# Mutating a nanobody against a phosphopantetheine-binding protein

The target is a phosphopantetheine-binding protein from *Paenibacillus*: MNRDQCKQQLLEVMRTKLNLHHIERLEEKMHLQEELRIDSVTLIQLLVYIELEMGYEVPDEDIEPSTFKTVEGLIDFIATLERNDLHQVSVQSNTEDKQ

The starting nanobody, numbered sequentially along its chain, is: QVQLVESGGGSVQAGGSLRLSCAASGNTFSILEVGWFRQAPGKEREGVAALIPIVDTTYYADSVKGRFTVSLDNAKNTVYLQMNSLKPEDTALYYCAAKLKNRVNLRFIPEGFAYWGQGTQVTVSA

Backbone model:
């Protein structure tokens, strides 16, 4: 897993899906709650988007949002995840535009 | 604790429509996702459609895309499954199920869902 690519994907989700427009860049040492102002509800939304938008398979186990304190901790978590089959999590329309 | 009650099942001819309801009660604020599953005789329970309110997202099994629509009435804590253009292969016992906010995995499999209704039968005749 490429950590810089993962940061870019996270930043895109935070800005475009979570409307966190105050966040312009991510550094691994940044604190999710205190610096990025990501509360527990927003963190649950972000975890859902890791699967829906970033294509990772989140394990079927209890995940306490408060365990993620920094961007580094979140990327470390994502690094443990398997990739989804690309076509399993999309809610986008199916089109026959591939030739 | 969450309780789920399905209704709206019945018999219909192919091409017809039915609307299933899943009324939720109890700690409904703890629900992350509501999913519809179905089980035909001799088959495994399979995911049909799901709704995740906090990210305003719905998704569907390939076999029902374009025919089924899931929606939510927040005022009634009720999720609906509108089933159009029904086919005999849609015949099954339909269940609604809820996944809680501590389980953010979105795999569309029964094991991830903590609460289940008792099911409502849908029968589609040729």
């Amino acid at each position: 897993m490429n950590r810089d690519q993962c940061k870019q994907q996270l930043l895109e989700v935070m800005r475009t899906k979570l409307n966190l427009h105050h966040i312009e860049r991510l550094e691994e040492k940044m604190h999710l709650q205190e610096e990025l102002r990501i509360d527990s509800v927003t963190l649950i939304q972000l975890l859902v988007y890791i699967e829906l938008e970033m294509g990772y398979e989140v394990p079927d186990e209890d995940i306490e949002p408060s365990t993620f304190k920094t961007v580094e901790g979140l990327i470390d978590f994502i690094a443990t995840l398997e990739r989804n089959d690309l076509h399993q999590v999309s809610v986008q329309s199916n089109t026959e535009d591939k030739q | 604790q969450v309780q789920l009650v399905e209704s709206g099942g019945g018999s219909v001819q192919a091409g017809g429509s039915l609307r299933l309801s899943c009324a939720a009660s109890g700690n409904t604020f703890s629900i992350l996702e509501v999913g519809w599953f179905r089980q035909a005789p001799g088959k495994e329970r399979e995911g049909v459609a799901a709704l995740i309110p906090i990210v305003d997202t719905t998704y569907y099994a390939d076999s029902v895309k374009g025919r089924f629509t899931v929606s939510l009435d927040n005022a009634k804590n009720t999720v609906y499954l509108q089933m159009n253009s029904l086919k005999p292969e849609d015949t099954a016992l339909y269940y609604c199920a809820a996944k809680l906010k501590n389980r953010v995995n979105l795999r569309f499999i029964p094991e991830g869902f903590a609460y289940w209704g008792q099911g409502t039968q849908v029968t589609v005749s040729a």

All structures and outcomes here are computed, not measured in an experiment.

## CDR3 and the target's helical face and acidic loop

The mutant combining Leu32 to Gly, Asn105 to Gln and Leu106 to Arg is, as modelled, a far weaker binder than the start. Originally, binder Leu32 touches target Val48, Asn105 lies against target Val58 and Asp60, and Leu106 covers target Val48, Glu51 and Leu52. Arginine plausibly suits this largely nonpolar patch poorly, but the mutant cannot be placed reliably and no mutation is isolated. The start remains our working design.

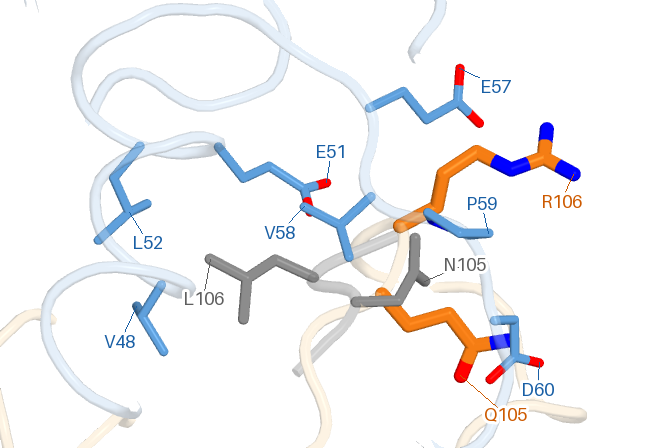
Leu106 to Arg and Asn105 to Gln overlaid on the earlier pose, with old side chains gray, new ones orange, and target residues including Val48, Leu52 and Asp60 blue. Each close-up shows one of several predicted models, with close polar atoms joined by dashes; some don't hold up in repeat predictions, and the text doesn't count them.

Relative to the working design, Asn102 to Gly makes the nanobody a poorer predicted binder. This CDR3 asparagine hydrogen-bonds to target Asp62 and pairs its backbone with target Ile63. With glycine the pose is uncertain, perhaps because a more flexible loop holds that pairing less well.

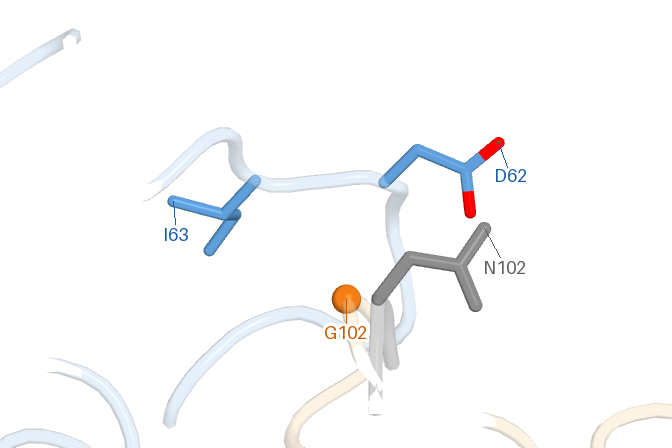
Asn102 to Gly beside target Asp62 and Ile63.

Following Thr57 to Asn, Leu106 to Asp and Gly112 to Ser, the nanobody is predicted to bind much more weakly. Beforehand, Thr57 in CDR2 rests on target Leu52, and Gly112 in CDR3 grazes target Asp60. No dependable pose emerges. Aspartate would replace the leucine's nonpolar surface with a negative charge near target Glu51, though the other mutations may contribute.

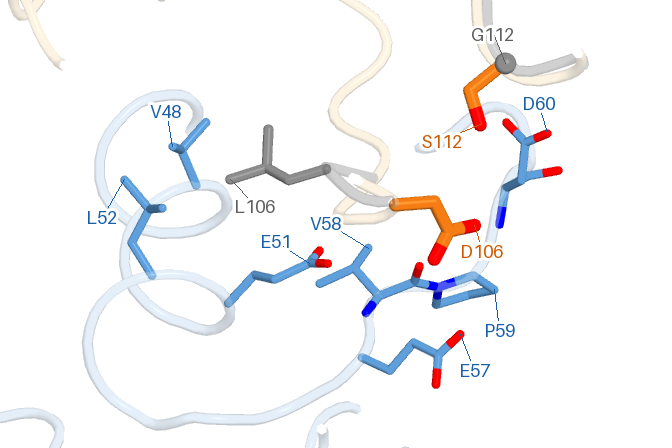
Leu106 to Asp and Gly112 to Ser on the earlier pose, with target Glu51, Leu52 and Asp60.

Given Val55 to Leu and Asn102 to Leu, the mutant is expected to fall far short of the working design. Val55 in CDR2 nestles among target Gln45, Val48 and Tyr49, where leucine may be too long. At binder position 102, leucine cannot make side-chain hydrogen bonds. Without a trustworthy pose, either explanation remains possible.

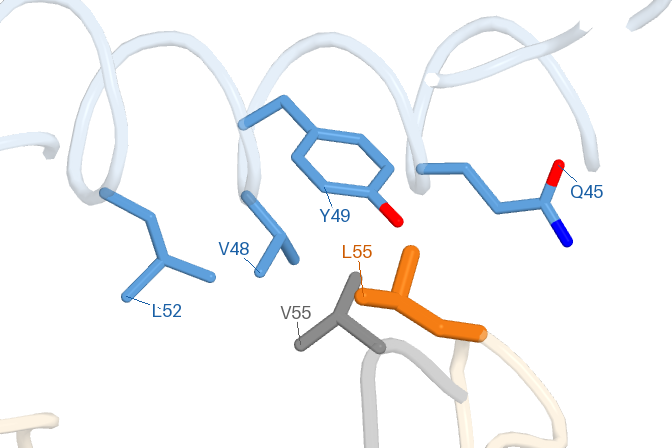
Val55 to Leu among target Gln45, Val48 and Tyr49.

If we introduce Tyr59 to Gly, Lys101 to Tyr and Asn105 to Tyr, we see much looser predicted binding. In the working design, Tyr59 only brushes target Val91, Lys101 leans on target Ile44, and Asn105 meets target Val58 and Asp60. The new rings might crowd CDR3, but the mutant's placement is too uncertain to tell.

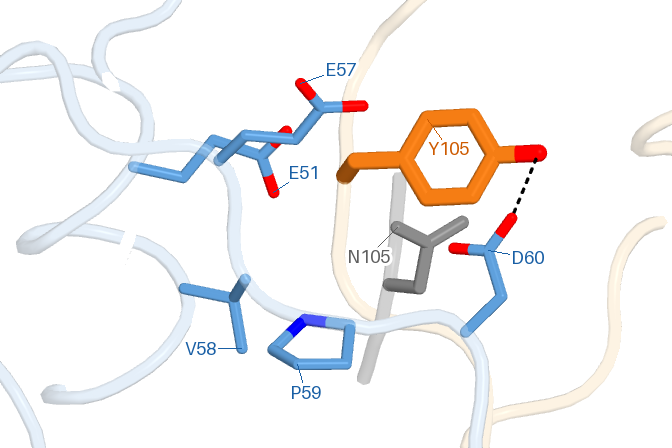
Asn105 to Tyr near target Glu57, Val58 and Asp60.

With Asn102 to Pro, the nanobody is expected to bind more tightly. Proline gives up the hydrogen bond to target Asp62, keeps the backbone bond to Ile63, and fits against target Asp62, Ile63 and Glu64. Elsewhere, binder Leu32 loses contact with target Val48. Proline's ring restricts the backbone and may hold CDR3 in its binding shape, an inference that also fits the glycine and leucine mutants. This becomes the working design.

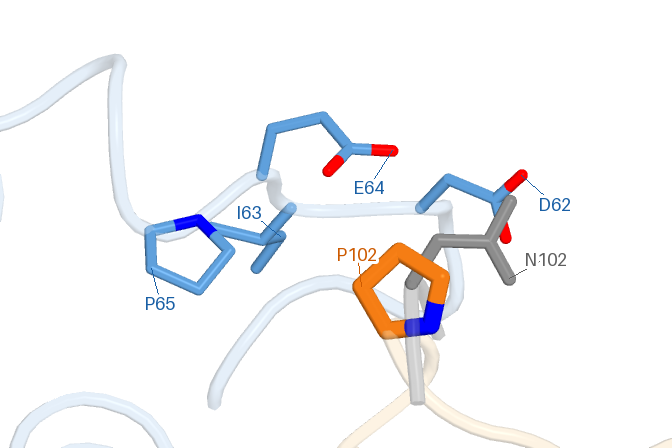
Asn102 to Pro beside target Asp62, Ile63 and Glu64.

The Leu106 to Arg mutant, modelled with the target, appears to be a much weaker binder. The leucine lies against target Glu51 and Leu52, with a backbone hydrogen bond to Glu51, whereas arginine yields no settled pose. This time the mutation stands alone, suggesting that the site needs nonpolar packing despite the nearby acid.

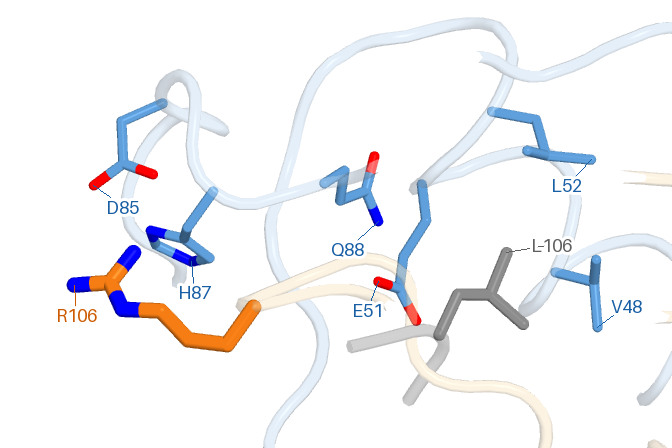
Leu106 to Arg on the earlier pose, near target Val48, Glu51 and Leu52.

Compared with the working design, Glu33 to Ala, Pro102 to Ser and Phe108 to Leu make a poorer predicted binder. Binder positions 33 and 108 have no persistent target contact before or after. Serine keeps the backbone bond to target Ile63 and restores the hydrogen bond to Asp62, while binder Lys99 gains a salt bridge to target Asp60. These polar gains may not repay the loss of proline's packing and rigidity, although serine is not tested alone.

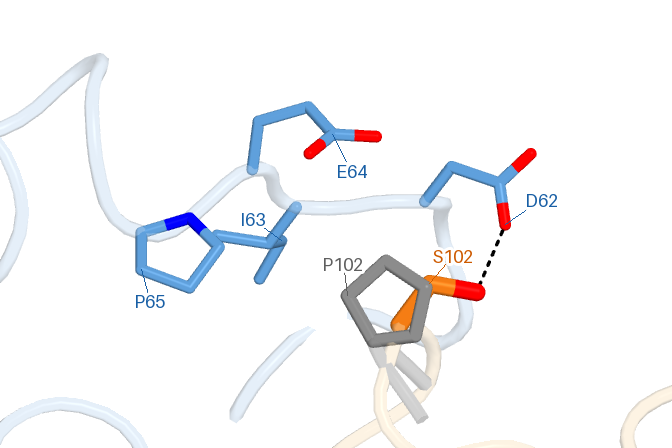
Pro102 to Ser beside target Asp62, Ile63 and Glu64.

## CDR2, the target's strand and neighbouring CDR3 contacts

After Tyr59 to Leu and Lys101 to Arg, the nanobody is predicted to bind more strongly. Both positions keep their target partners, Val91 and Ile44 respectively. The contacts change elsewhere: binder Asp56 gains packing and a hydrogen bond with target Asn94, and framework Tyr60 pairs its backbone with target Ser90. Meanwhile, binder Pro102 and Val104 lose packing against target Ile63 and Val48. CDR2 may now lie better along the target's strand, but neither mutation can take sole credit. Both enter the working design.

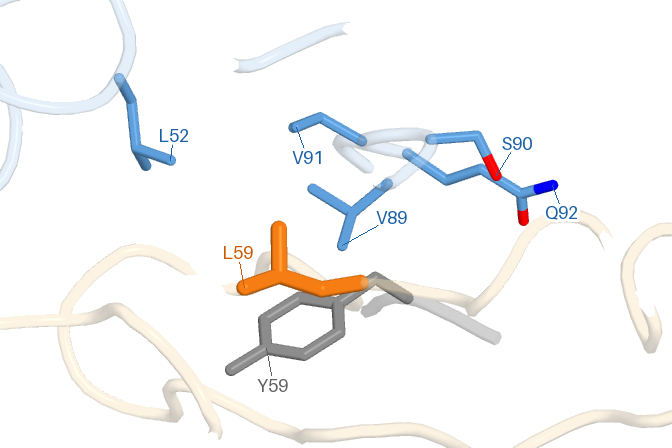
Tyr59 to Leu near target Leu52, Ser90 and Val91.

Given Thr58 to Leu and Gly112 to Lys, we expect binding far below that of the working design. Leu58 retains threonine's backbone bond to target Gln92 and adds packing against Gln92 and Asn94. Lys112 forms a salt bridge with target Asp60, which glycine hardly reached. The binder's own Asp62 gains a hydrogen bond to target Ser90, while its Arg103 loses packing against target Asp62. These mostly added contacts do not explain the result.

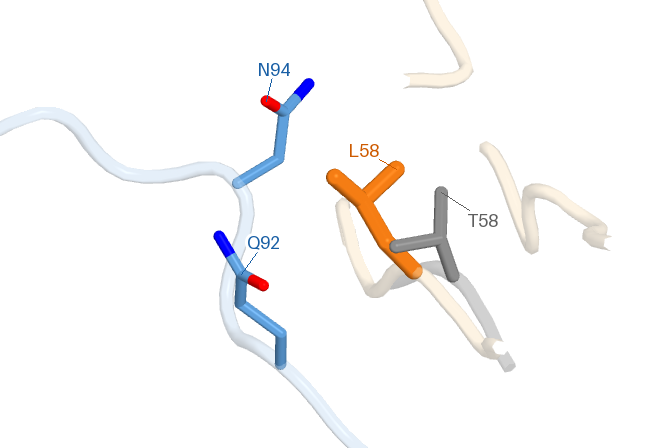
Thr58 to Leu beside target Gln92 and Asn94.

If we change Asp56 to Ser and Arg107 to Tyr, modelled binding becomes far looser. Serine keeps the backbone bond to target Asn94 but loses aspartate's other contacts with Asn94 and Thr95. Tyrosine trades a salt bridge with target Glu57 for contact with Val48, Glu51 and Leu52. Binder Thr57 also leaves target Leu52, and Pro102 loses its bond to target Ile63 and its packing against Glu64, suggesting a disturbance across both loops.

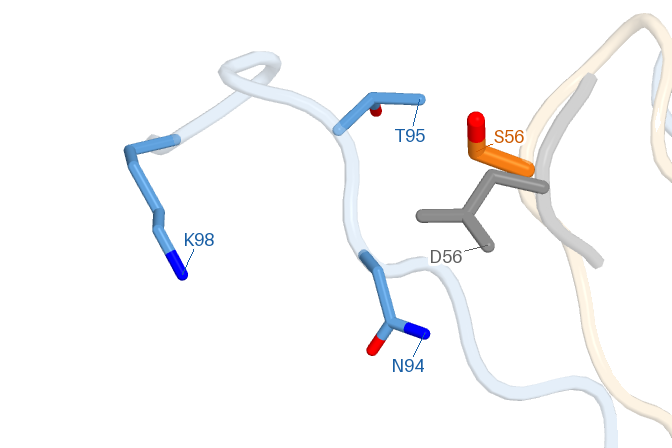
Asp56 to Ser beside target Asn94 and Thr95.

With Val55 to Tyr and Glu111 to Ile, the nanobody is expected to bind much less tightly. Binder Glu111 only skims target Asp60, whereas Val55 sits against target Gln45, Val48 and Tyr49. The mutant has no reliable pose. Crowding at position 55 would fit both tyrosine and the earlier leucine, though each comes with another mutation.

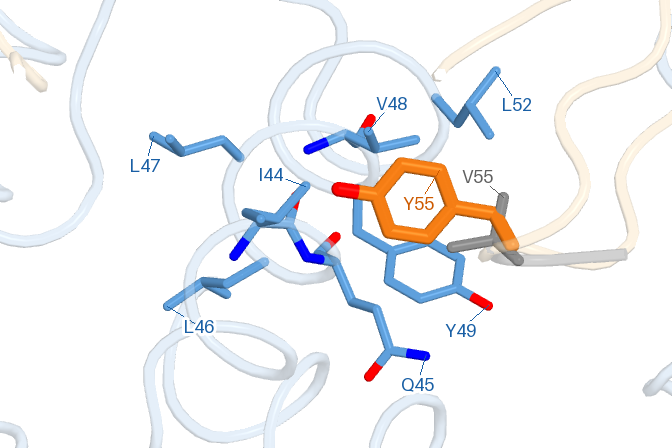
Val55 to Tyr on the earlier pose, among target Gln45, Val48 and Tyr49.

The mutant carrying Leu59 to Phe and Leu106 to Gly seems a far weaker binder when modelled. Phe59 keeps contact with target Val91 and also reaches Leu52, but Gly106 loses the hold on target Val48, Glu51 and Leu52. Binder Arg101, Pro102 and Arg103 shed contacts too, as though Leu106 helps seat the whole loop.

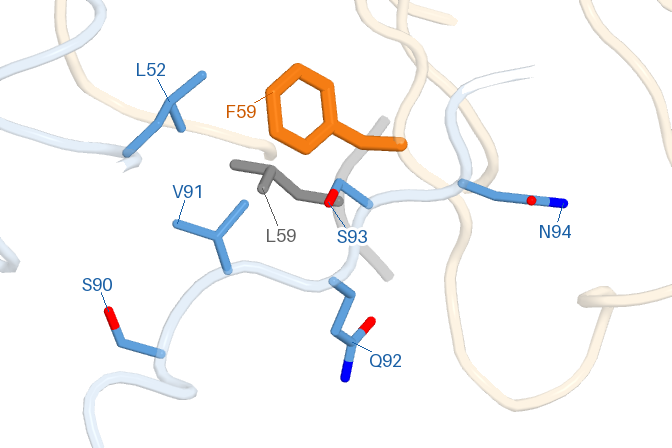
Leu59 to Phe near target Leu52 and Val91.

Relative to the working design, Phe108 to Leu makes a much poorer predicted binder. This CDR3 phenylalanine now rests on target Val89, and so does its replacement, so the contacts leave the loss unexplained. The broader ring may support the loop's shape.

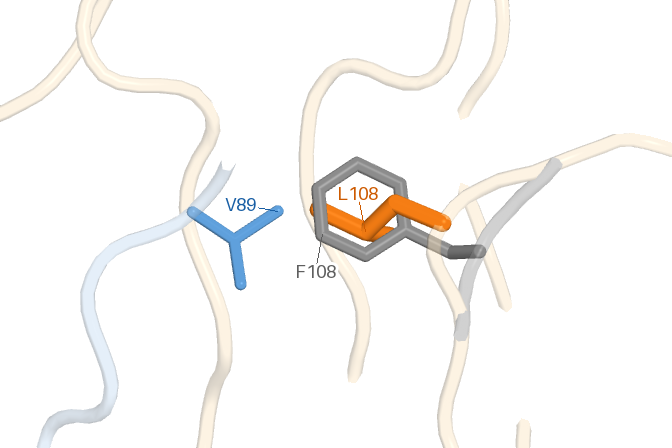
Phe108 to Leu beside target Val89.

Following Asp56 to Asn, Thr58 to Arg and Asn105 to Tyr, computed binding is much weaker. Binder Asp56 and Thr58 pair their backbones with target Asn94 and Gln92, and Asn105 hydrogen-bonds to the backbone of target Val58. The mutant cannot be positioned with confidence. Every mutant that replaces Asn105 fares badly, but none changes it alone.

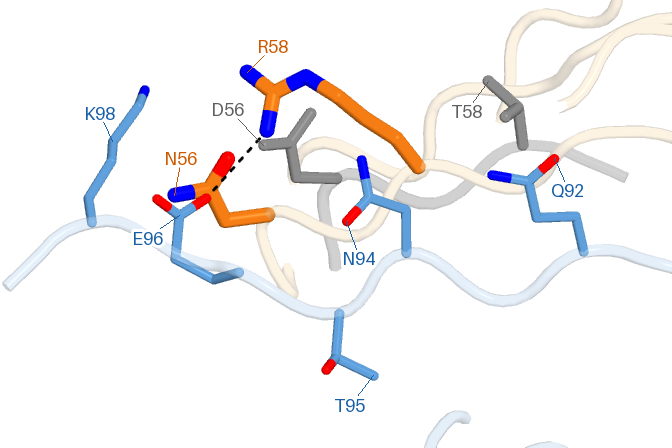
Asp56 to Asn and Thr58 to Arg near target Gln92, Asn94 and Thr95.

Given Leu51 to Phe, Ile54 to Leu and Thr57 to Ser, the mutant is expected to surpass the working design. All lie in CDR2. Phe51 just reaches target Asn94, where leucine had no lasting contact. Leu54 keeps isoleucine's contact with target Ile44 and backbone bond to Gln45, but loses packing against Val41 and Gln45. Ser57 exchanges threonine's packing against target Leu52 for glancing contacts there and along Val91 to Asn94. Binder Asp56 also loses a hydrogen bond to target Asn94. The contacts offer no clear reason for the gain, and the three mutations are kept together.

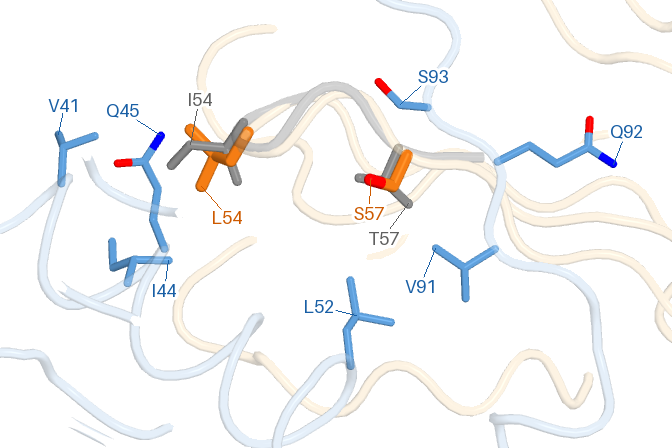
Ile54 to Leu and Thr57 to Ser near target Ile44, Gln45 and Leu52.

## The whole interface

The best design carries Phe51, Leu54, Ser57, Leu59, Arg101 and Pro102, and is predicted to bind far better than the start: QVQLVESGGGSVQAGGSLRLSCAASGNTFSILEVGWFRQAPGKEREGVAAFIPLVDSTLYADSVKGRFTVSLDNAKNTVYLQMNSLKPEDTALYYCAAKLRPRVNLRFIPEGFAYWGQGTQVTVSA

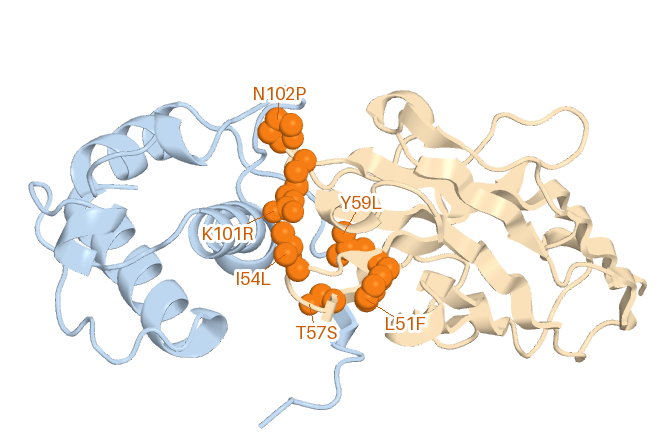
The final complex, with the target pale blue, the binder pale orange and side chains that differ from the start as orange spheres.

On the target's helical face, the predictions favor moderately sized nonpolar binder residues: Leu54, Val55 and especially Leu106. Along the acidic loop, they favor a rigid Pro102, with Arg103 forming salt bridges to target Asp60 and Asp62 and the small, polar Asn105 bonding to target Glu57 and Val58. Along the strand, binder Asp56, Thr58 and Tyr60 supply backbone pairing, while Leu59 and the aromatic Phe108 cover target Val91 and Val89.

The predictions most clearly disfavor arginine at binder position 106, leucine at 108 and glycine at 102. Combined mutants also caution against aspartate or glycine at 106 and larger side chains at 55, 58 and 105. Overall, they favor preserving backbone pairing and nonpolar fit over simply adding contacts.